Client: The target is the HMA domain-containing protein from Cytophagales, possibly just one domain of it, and the binder is an antibody Fv.

Target: MSIILFVTNIQHSDLEMLGAVLGDIPGVVKWTIDLEDCDHVLRIVGNGVCSDMLQGKLNEAGFTCRRMLDS

Starting design: VH: EVQLQQSGAELVKPGASVKLSCKASGYTSKYGYFHWVKQRPGRGLEWIGRINTRSDDTKYNLKFKSKATLTVDKPSSTAYMQLSSLTSEDSAVYYCARDDYTDESYSLYWGQGTTLTVSS VL: QAVVTQESALTTSPGETVTLTCRSSTGIDPYLSEPNWVQEKPRHLFTGLIGGFGSRVPGVPARFSGSLIGNKAALTITGAQTEDEAIYFCALYDNSRYVFGGGTKLTVL

Computed backbone of the complex, before any changes:
């Protein structure tokens, strides 16, 4: 399994729609969001999921997100 | 494995300040929180506050907001808690705990505790 | 703010299944709540058991499992053993802070 982190604009009011979007993506096992972090970090636990495809699906649903780079 | 090593026991006088430390090692990432917890006999566990290891953002239990100051030294992965204006009510065991958002288990890892005794 | 309630004490026997519960007065938000279960043994030995999403911490025996049942977090020990006698705390993330329950003293006789 892999962990994918996104920096997002997701708010508390978005969580039901976010859950619906992620629930339709094969290979997404779990997700959480840290709304207290200044970048509203979305954490996805996936099996065989592509981060570019995840980002594309989230962007299509109206969420601004980009991969968190580990420098 | 994430391991937390806390500083040694402290014996201090009322009115003084003390700075406790908590060094993380192992699979620690840049992203996560250090939490601090107070334990007194018969009082259970009291959450003091937390600090974001990436942004330095802090949150405090209102009970401790004027008592505790949390900082982190990112290069050493060491969290600090300064306790000011010490009284006998501050005598307790203090724990740090660390979560890690990049860990699949996403659990709290605990330090061994630091005993603080405030005595005249 | 939230009050986290746990059973004060439970008694079980070796081989039995026991469930410890943890309830928040304000409810548990499954998208934001990251319930953790922590075991305290004598001399302040704190060991994490269950992390976010109910995952076991590495090295924790498989008999320990975490779940959400309705509006409660639960720790289940399937086939309790005598060494499981300890105090068990739950920690719930509520409104930007962890809130600890009062702890459940588990006796295994």
């Amino acid at each position: 399994m892999s962990i994918i982190l996104f920096v997002t604009n997701i708010q508390h009011s978005d969580l039901e729609m976010l859950g619906a979007v992620l629930g339709d993506i094969p290979g997404v096992v779990k997700w959480t969001i840290d709304l207290e972090d200044c970048d509203h970090v979305l954490r996805i636990v996936g099996n065989g999921v592509c981060s570019d495809m995840l980002q594309g699906k989230l962007n299509e649903a109206g969420f601004t997100c980009r991969r968190m780079l580990d420098s | 494995e994430v391991q937390l090593q806390q500083s040694g026991a402290e014996l201090v006088k009322p009115g003084a300040s003390v700075k406790l430390s908590c060094k993380a090692s192992g699979y620690t990432s840049k992203y996560g929180y250090f939490h601090w917890v107070k334990q007194r006999p018969g009082r259970g566990l009291e959450w003091i506050g937390r600090i974001n290891t990436r942004s330095d953002d802090t949150k405090y239990n209102l009970k401790f907001k004027s008592k505790a100051t949390l900082t982190v030294d990112k290069p050493s992965s060491t969290a600090y808690m300064q306790l000011s204006s010490l009284t006998s009510e501050d005598s307790a065991v203090y724990y740090c705990a660390r979560d890690d958002y990049t860990d699949e288990s996403y659990s709290l890892y605990w330090g061994q505790g630091t005993t603080l005794t405030v005595s005249s | 703010q939230a009050v986290v309630t746990q059973e004060s004490a439970l008694t079980t026997s070796p081989g039995e299944t026991v469930t410890l519960t943890c309830r928040s007065s304000t409810g548990i938000d499954p998208y934001l709540s990251e319930p953790n279960w922590v075991q305290e043994k004598p001399r302040h030995l704190f060991t994490g058991l269950i992390g976010g999403f109910g995952s076991r911490v590495p090295g924790v025996p498989a008999r320990f499992s975490g779940s959400l049942i309705g509006n409660k977090a639960a720790l289940t020990i399937t086939g309790a053993q005598t060494e499981d006698e300890a105090i068990y705390f739950c920690a719930l993330y509520d409104n930007s802070r962890y809130v600890f329950g009062g702890g459940t003293k588990l006796t295994v006789l």

How does this design sit?

Consultant: Every structure and binding outcome here is a computational prediction, and none comes from an assay. Numbering is sequential along each chain. Binder residues carry a VH or VL label, and unlabelled residues are the target's.

The Fv covers an acidic loop and neighbouring strands. In CDR-H2, VH Asn52 hydrogen-bonds to Asp37, VH Arg54 forms salt bridges with Asp37 and Asp39, and VH Lys59 pairs with Glu36. CDR-H3 gathers around Arg43. VL Tyr31 and VL Phe53 lie along the strand from Lys30 to Thr32, VL Leu32 rests against Leu15 and Leu35, and VL Ser96 hydrogen-bonds to Glu36.

Client: What does VH N52Y do in the first round?

Consultant: It gives a predicted loss, so the starting design remains the parent sequence, the one that further edits build on. The small amide that bonds to Asp37 becomes a bulky ring, but the variant cannot be placed reliably, leaving its contacts unknown.

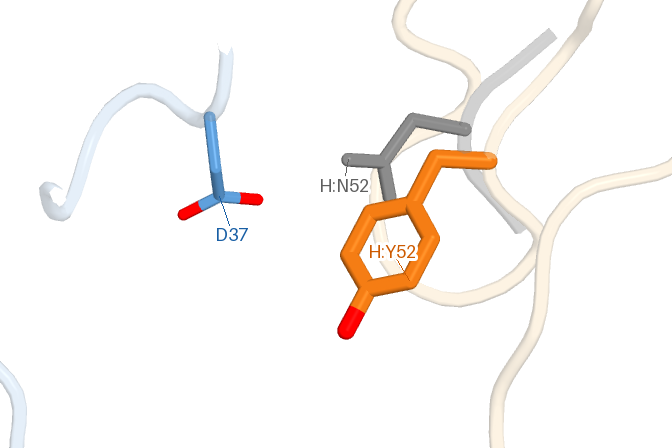
VH N52Y laid onto the earlier pose near Asp37, with the old side chain gray, the new one orange and the target blue. In every panel, a dashed line is a polar contact in that particular model; the text follows the consensus of the predictions, so the two can differ.

Client: And VH Y33D, in CDR-H1?

Consultant: A predicted loss, and the edit is dropped. The tyrosine only grazes Asp34 and Asp37, and the aspartate variant has no trustworthy pose. Repulsion between neighbouring acids is a plausible cause.

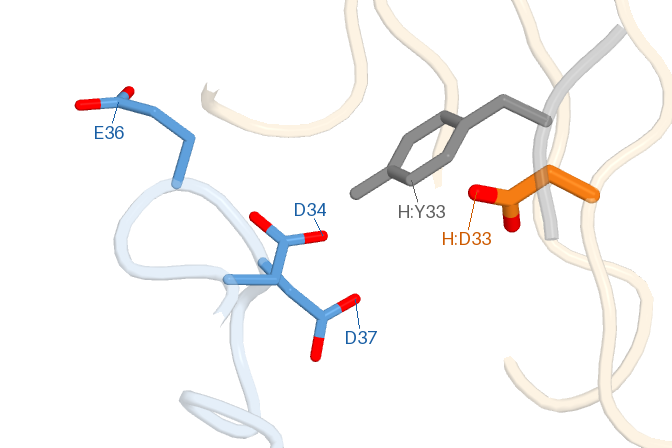
VH Y33D with target Asp34, Glu36 and Asp37.

Client: What about VH K30R with VH Y31M, in the same loop?

Consultant: Predicted binding is about level, and the parent sequence stays. Lysine and arginine both skim Asp70. Methionine trades the tyrosine's faint touch on Leu5 for packing against Met68, while VL Phe53 leaves Trp31.

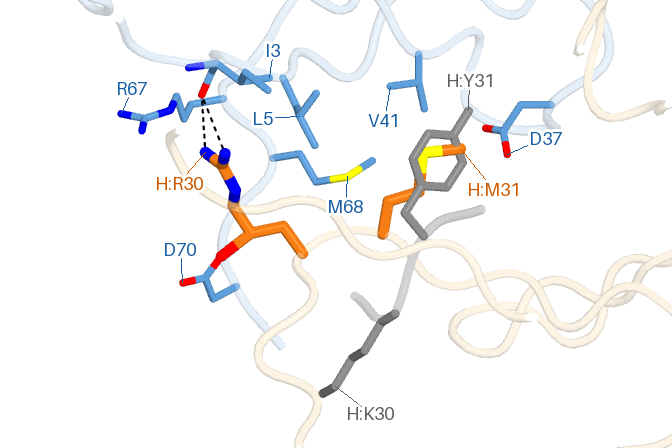
VH K30R and VH Y31M with target residues including Leu5, Met68 and Asp70.

Client: How does VL F53M fare, in CDR-L2?

Consultant: It makes essentially no predicted difference and is not kept. Methionine preserves the backbone hydrogen bond to Lys30 and the packing against Lys30 and Thr32, though it misses Trp31, and VL Leu32 leaves Leu15. A flexible hydrophobic chain seems able to stand in for the ring.

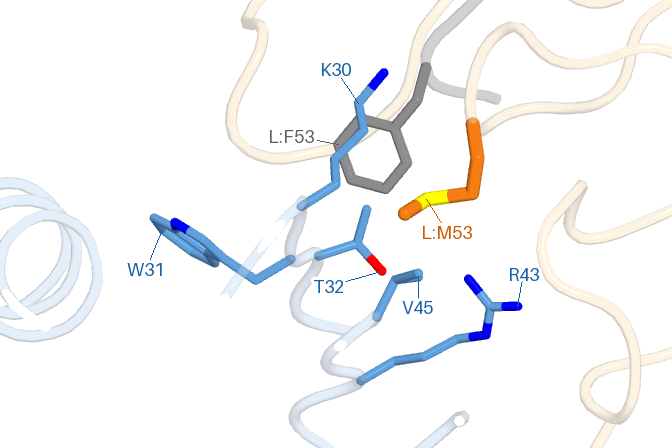
VL F53M with target Lys30, Trp31, Thr32, Arg43 and Val45.

Client: This round pairs VH D103E in CDR-H3 with VL S55L in CDR-L2. What happens?

Consultant: There is a large predicted gain, and both edits enter the parent sequence. VH Asp103 has a backbone hydrogen bond to Arg43, whereas the glutamate bonds backbone to backbone with Ile3, on a target strand. VL Leu55 brushes Ile3 too, where serine has no lasting contact.

Elsewhere, VH Tyr33 settles against Asp37, VH Lys59 packs against Glu36, and VL Asn95 bonds to the Leu35 backbone, while some VL packing on Leu15 and Thr32 goes. The interface seems to adjust broadly, and this round cannot divide the credit.

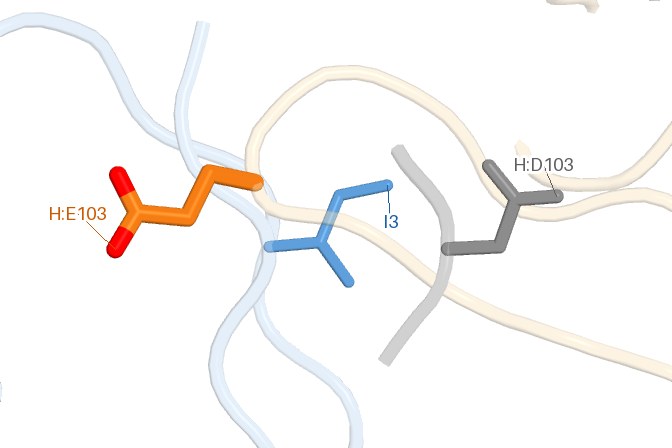
VH D103E near target Ile3, with the old binder laid onto the new pose.

Client: What about VL Y93R, in CDR-L3?

Consultant: That brings a predicted gain and is carried forward. The contacts do not explain it: tyrosine packs against Asp34 and hydrogen-bonds to it, while arginine finds no steady partner here. VH Tyr31 also loses its packing on Leu5 and Val41, as does VH Lys59 on Glu36. Positive charge near the acidic loop may help.

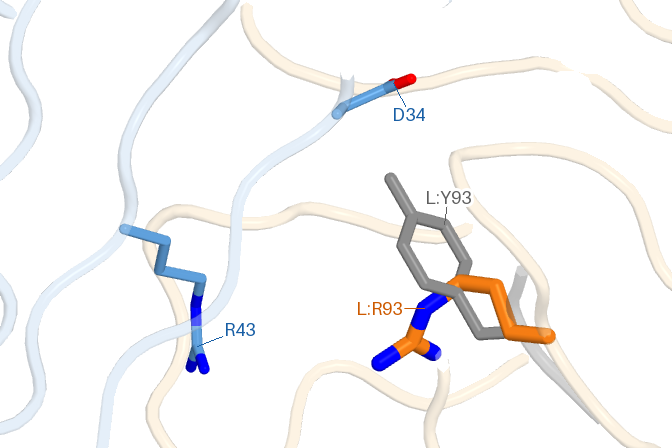
VL Y93R with target Asp34 and Arg43.

Client: And VH Y33N together with VH R54L?

Consultant: The predicted loss is large, so neither stays. In the parent sequence, VH Tyr33 hydrogen-bonds to Asp34 and Asp37, and VH Arg54 pairs with Asp39. No dependable pose emerges for the variant. Leucine cannot form that salt bridge and asparagine has less reach than tyrosine, so either edit could be responsible.

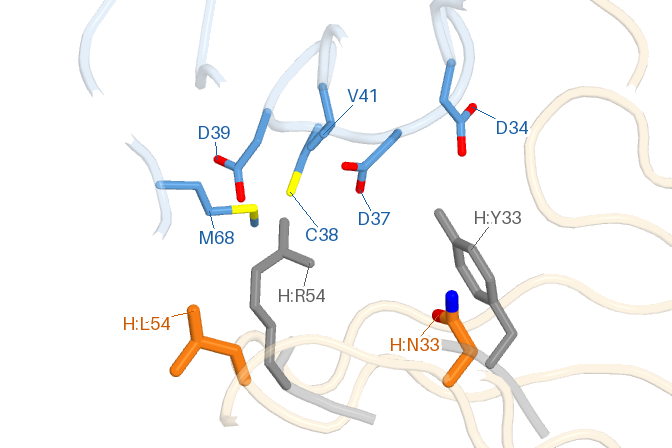
VH Y33N and VH R54L with target residues including Asp34, Asp37 and Asp39.

Client: How about VH R54W with VH S105Y?

Consultant: This pair is set aside after a large predicted loss. Tryptophan hydrogen-bonds to Asp39 and leans on Met68, but gives up the charge pairing. In CDR-H3, VH Ser105 lightly touches Arg43, and its replacement holds no contact. The missing charge, the added bulk or both may be the cost.

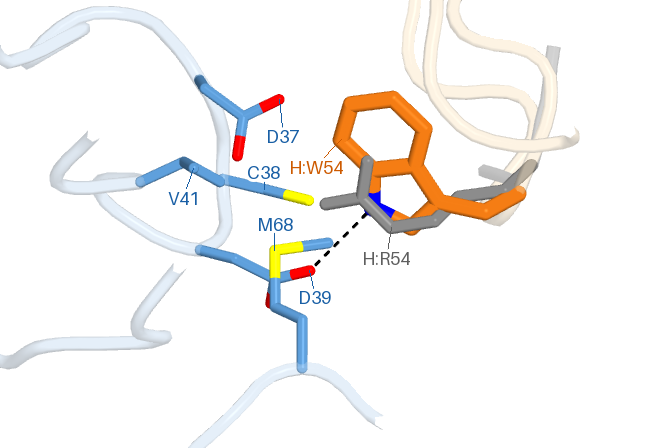
VH R54W with target residues including Asp37, Asp39 and Met68.

Client: What comes of VH Y31S plus VH N52D?

Consultant: A large predicted loss, leaving the parent sequence as it is. Serine gives up the tyrosine's packing against Met68 and only skims Asp70. Aspartate replaces a hydrogen bond to Asp37 with a like charge beside it. Both changes look unfavorable, but their shares are unknown.

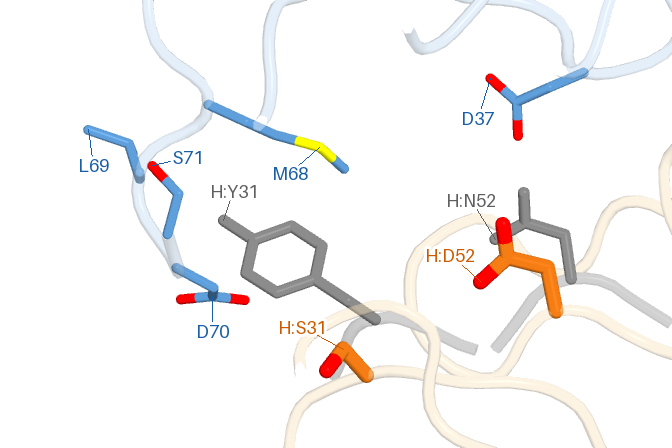
VH Y31S and VH N52D with target residues including Asp37, Met68 and Asp70.

Client: And VH Y33I with VH S105A?

Consultant: They produce a large predicted loss and are discarded. Isoleucine has no hydroxyl to bond with Asp34 and Asp37, and alanine loses the serine's light touch on Arg43. The Fv takes a different pose, with VH Ile33 against Ala20. That suggests the original arrangement is destabilized, though neither edit is tested alone.

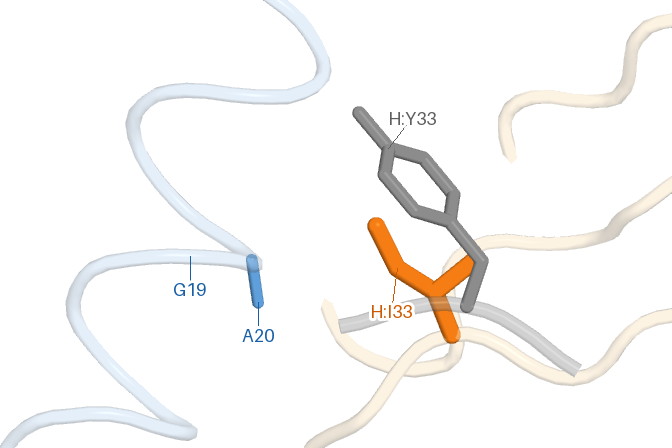
VH Y33I near target Gly19 and Ala20, with the old binder laid onto the new pose.

Client: What do VL E34G, in CDR-L1, and VL F53W do?

Consultant: Together they bring a large predicted loss, and the parent sequence holds. Glycine removes the glutamate's packing against Thr32. Tryptophan spreads across Lys30, Trp31 and Thr32, where the phenylalanine currently meets only Lys30. Wider coverage does not rescue the pair; perhaps glycine loosens its loop, or the bigger ring fits awkwardly.

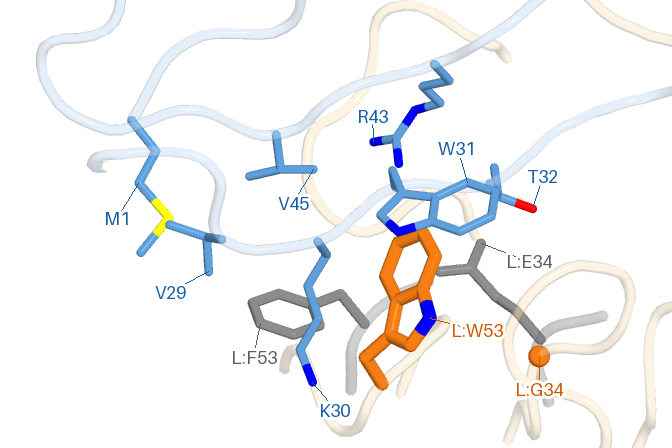
VL E34G and VL F53W with target residues including Lys30, Trp31 and Thr32.

Client: How does the round with VH E103L and VL S96R go?

Consultant: It ends in a large predicted loss, and neither is kept. Leucine swaps the glutamate's now faint contact with Ile3 for a backbone hydrogen bond to Arg43. In CDR-L3, serine grazes Asp34 and Glu36, whereas arginine packs against Asp34 and forms a salt bridge with it. VL Tyr31 picks up Glu16 but loses its backbone pairing with Ile33, which could be costly.

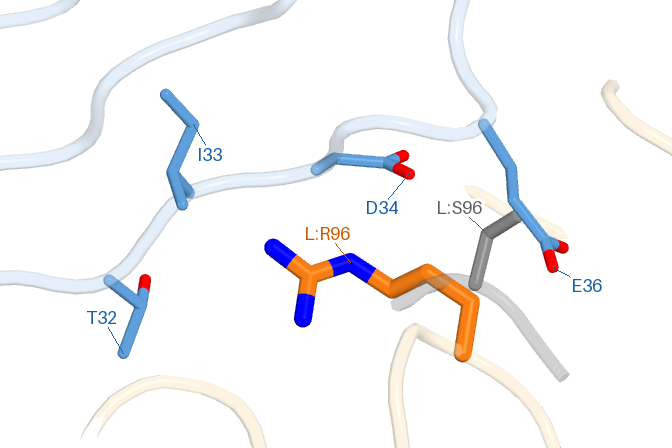
VL S96R with target Thr32, Ile33, Asp34 and Glu36.

Client: And VL S96R alone?

Consultant: The predicted loss is again large, so this edit is harmful by itself and serine stays. Arginine makes the same salt bridge and packing with Asp34, which leaves the result unexplained. The site may need a small residue. An added salt bridge is no guarantee of better predicted binding.

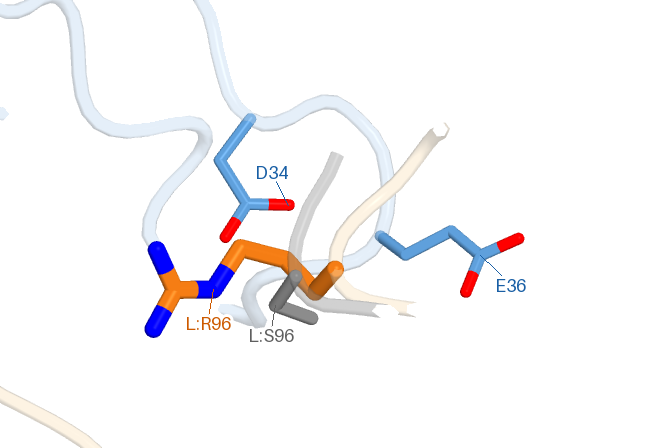
VL S96R with target Asp34 and Glu36.

Client: What about VH T28I, in CDR-H1, with VH N52Y?

Consultant: The pair yields a predicted gain and joins the parent sequence. Neither residue at VH position 28 keeps contact with the target. Where asparagine bonds to Asp37, VH Tyr52 lies across Asp37, Cys38 and Asp39 and hydrogen-bonds to Asp39. VH Tyr101 gains a bond to Asp37 and packing against Arg43, and VH Lys59 returns to Glu36, although VH Tyr33 loses its bond to Asp34.

The ring's coverage of the loop is a tempting explanation, yet VH N52Y alone gives a predicted loss in the starting design. Its value apparently depends on the intervening edits, on VH Ile28, or on both.

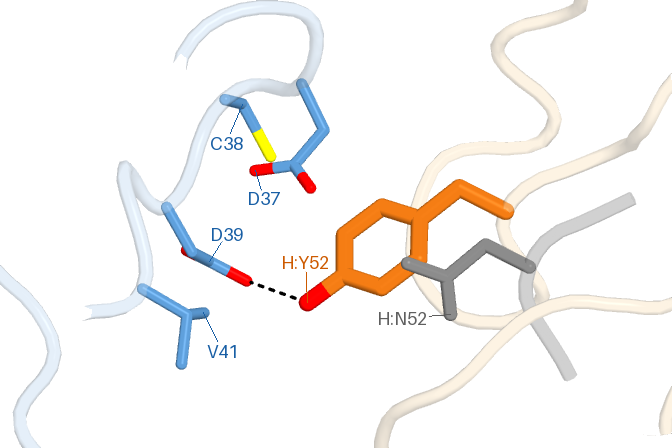
VH N52Y with target Asp37, Cys38, Asp39 and Val41.

Client: What does VH S105N do?

Consultant: It causes a large predicted loss, so serine remains. The serine only brushes Ile3, and asparagine has no stable contact. However, VH Tyr101 comes off Arg43, VL Leu55 comes off Ile3, and the salt bridge from VL Glu34 to Lys30 breaks. Serine may support the shape of CDR-H3. That would fit the losses with tyrosine and alanine too, although those come with other edits.

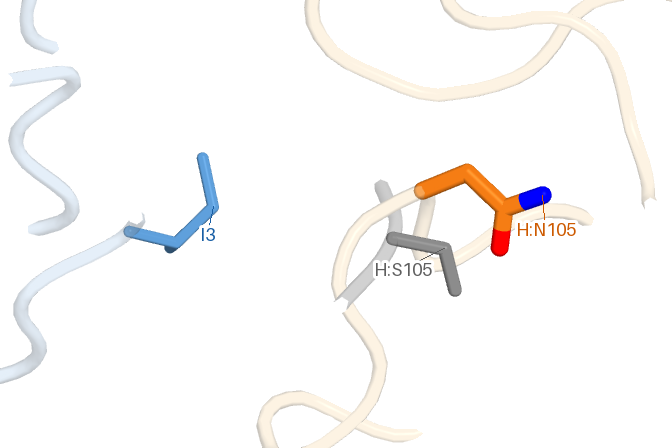
VH S105N with target Ile3.

Client: And VH E103Y?

Consultant: A large predicted loss rules it out. In the current parent sequence, VH Glu103 rests against Ile3 and forms a salt bridge with Arg67. The neutral ring does neither and merely grazes Arg43. Contacts with Glu36, Leu15 and Lys30 also go, suggesting that the glutamate helps position the wider interface.

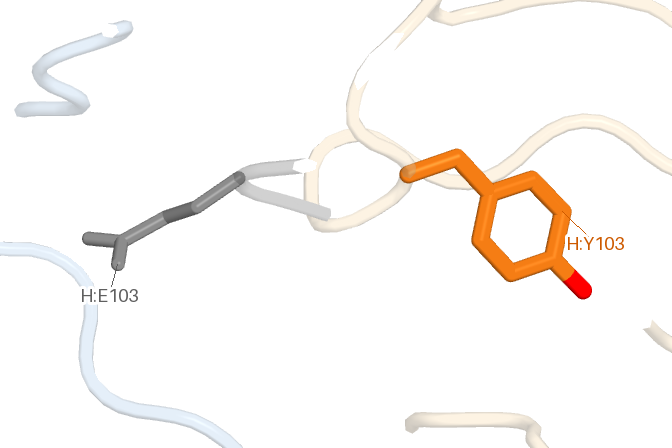
VH E103Y, with the old binder laid onto the new pose and no target residue close enough to draw.

Client: How do VL R93K and VL N95D fare?

Consultant: They come out as a predicted loss and are not adopted. VL Arg93 by now pairs with Asp34 while sitting near the like-charged Arg43, and lysine does the same. Aspartate keeps the asparagine's bonds to the Leu35 and Glu36 backbone, but puts negative charge beside Asp34 and Glu36. Nearby hydrogen bonds rearrange, and VH Arg50 loses its hold on the Glu36 backbone. Repulsion is a reasonable suspect, though the lysine may contribute.

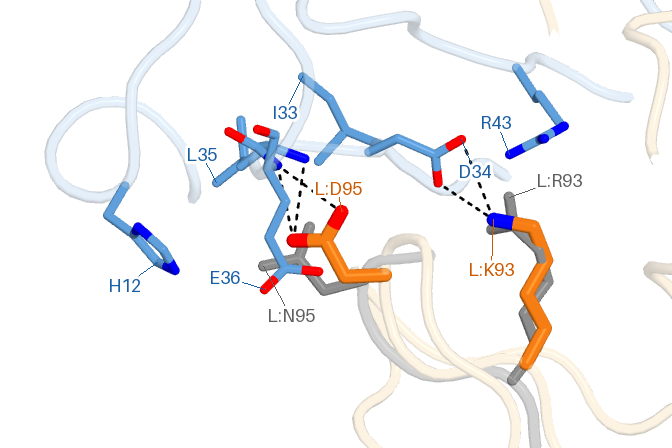
VL R93K and VL N95D with target residues including Asp34, Leu35, Glu36 and Arg43.

Client: What about VH E103D?

Consultant: Restoring the starting residue gives a predicted loss, so glutamate stays. Aspartate has the same charge but is one methylene shorter. It loses Ile3 and Arg67 and only skims Arg43, while VH Tyr101 leaves Arg43, VL Glu34 loses its Lys30 salt bridge and VL Leu55 leaves Ile3. Taken with the tyrosine result, this suggests that both reach and charge matter.

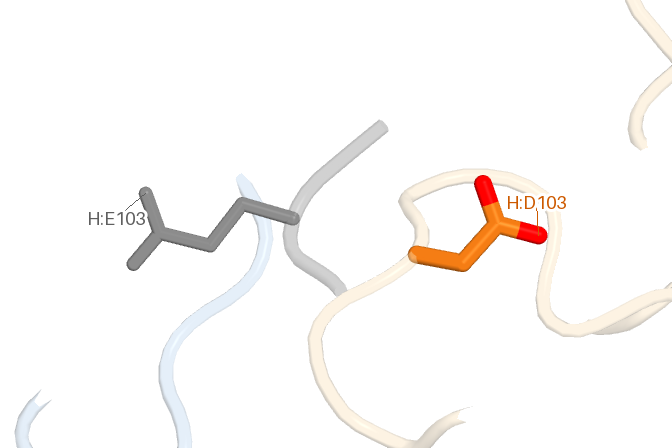
VH E103D, with the old binder laid onto the new pose and no target residue near enough to show.

Client: Which design is best overall?

Consultant: The one carrying VH T28I, VH N52Y, VH D103E, VL S55L and VL Y93R. It shows a large predicted gain over the start, and its interface is modelled with confidence.

Final design: VH: EVQLQQSGAELVKPGASVKLSCKASGYISKYGYFHWVKQRPGRGLEWIGRIYTRSDDTKYNLKFKSKATLTVDKPSSTAYMQLSSLTSEDSAVYYCARDDYTEESYSLYWGQGTTLTVSS VL: QAVVTQESALTTSPGETVTLTCRSSTGIDPYLSEPNWVQEKPRHLFTGLIGGFGLRVPGVPARFSGSLIGNKAALTITGAQTEDEAIYFCALRDNSRYVFGGGTKLTVL

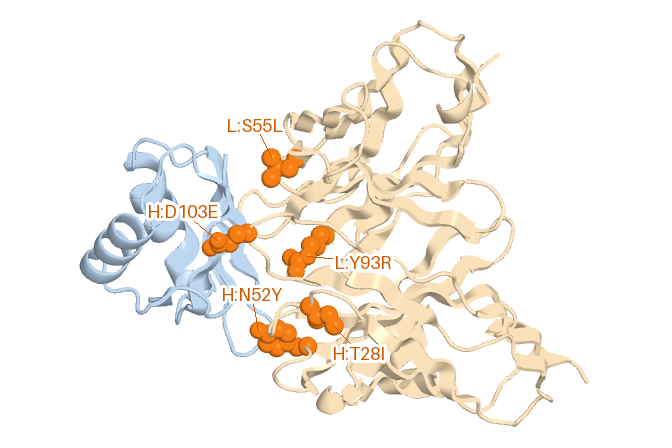
The whole final complex, with the target pale blue, the binder pale orange and the side chains that differ from the start as orange spheres.

Client: So what does this target want from a binder?

Consultant: The predictions favor hydrogen-bond donors and well-placed positive charges around the acidic stretch from Asp34 to Asp39. VH Tyr33, VH Tyr101 and, in this background, VH Tyr52 supply hydroxyls, while VH Arg50 and VL Asn95 hold the loop's backbone. VH Arg54, VL Arg93 and VL Arg97 pair with Asp39, Asp34 and Glu36 respectively.

On the strands, they favor acids facing the basic residues: a glutamate at VH 103, long enough to reach Arg67, and VL Glu34 opposite Lys30. Hydrophobic packing completes the site, with VH Tyr31 on Met68, VL Tyr31 on Leu15 and Trp31, VL Leu55 on Ile3, and VL Phe53 along Lys30 to Thr32, where methionine also appears tolerated.

They disfavor new acids beside the acidic loop, at VH 33 and probably at VH 52 and VL 95, and every pair that replaces VH Tyr33 or VH Arg54. They also favor keeping serine at VH 105 and VL 96, where even a residue with little direct contact is predicted to be costly to replace.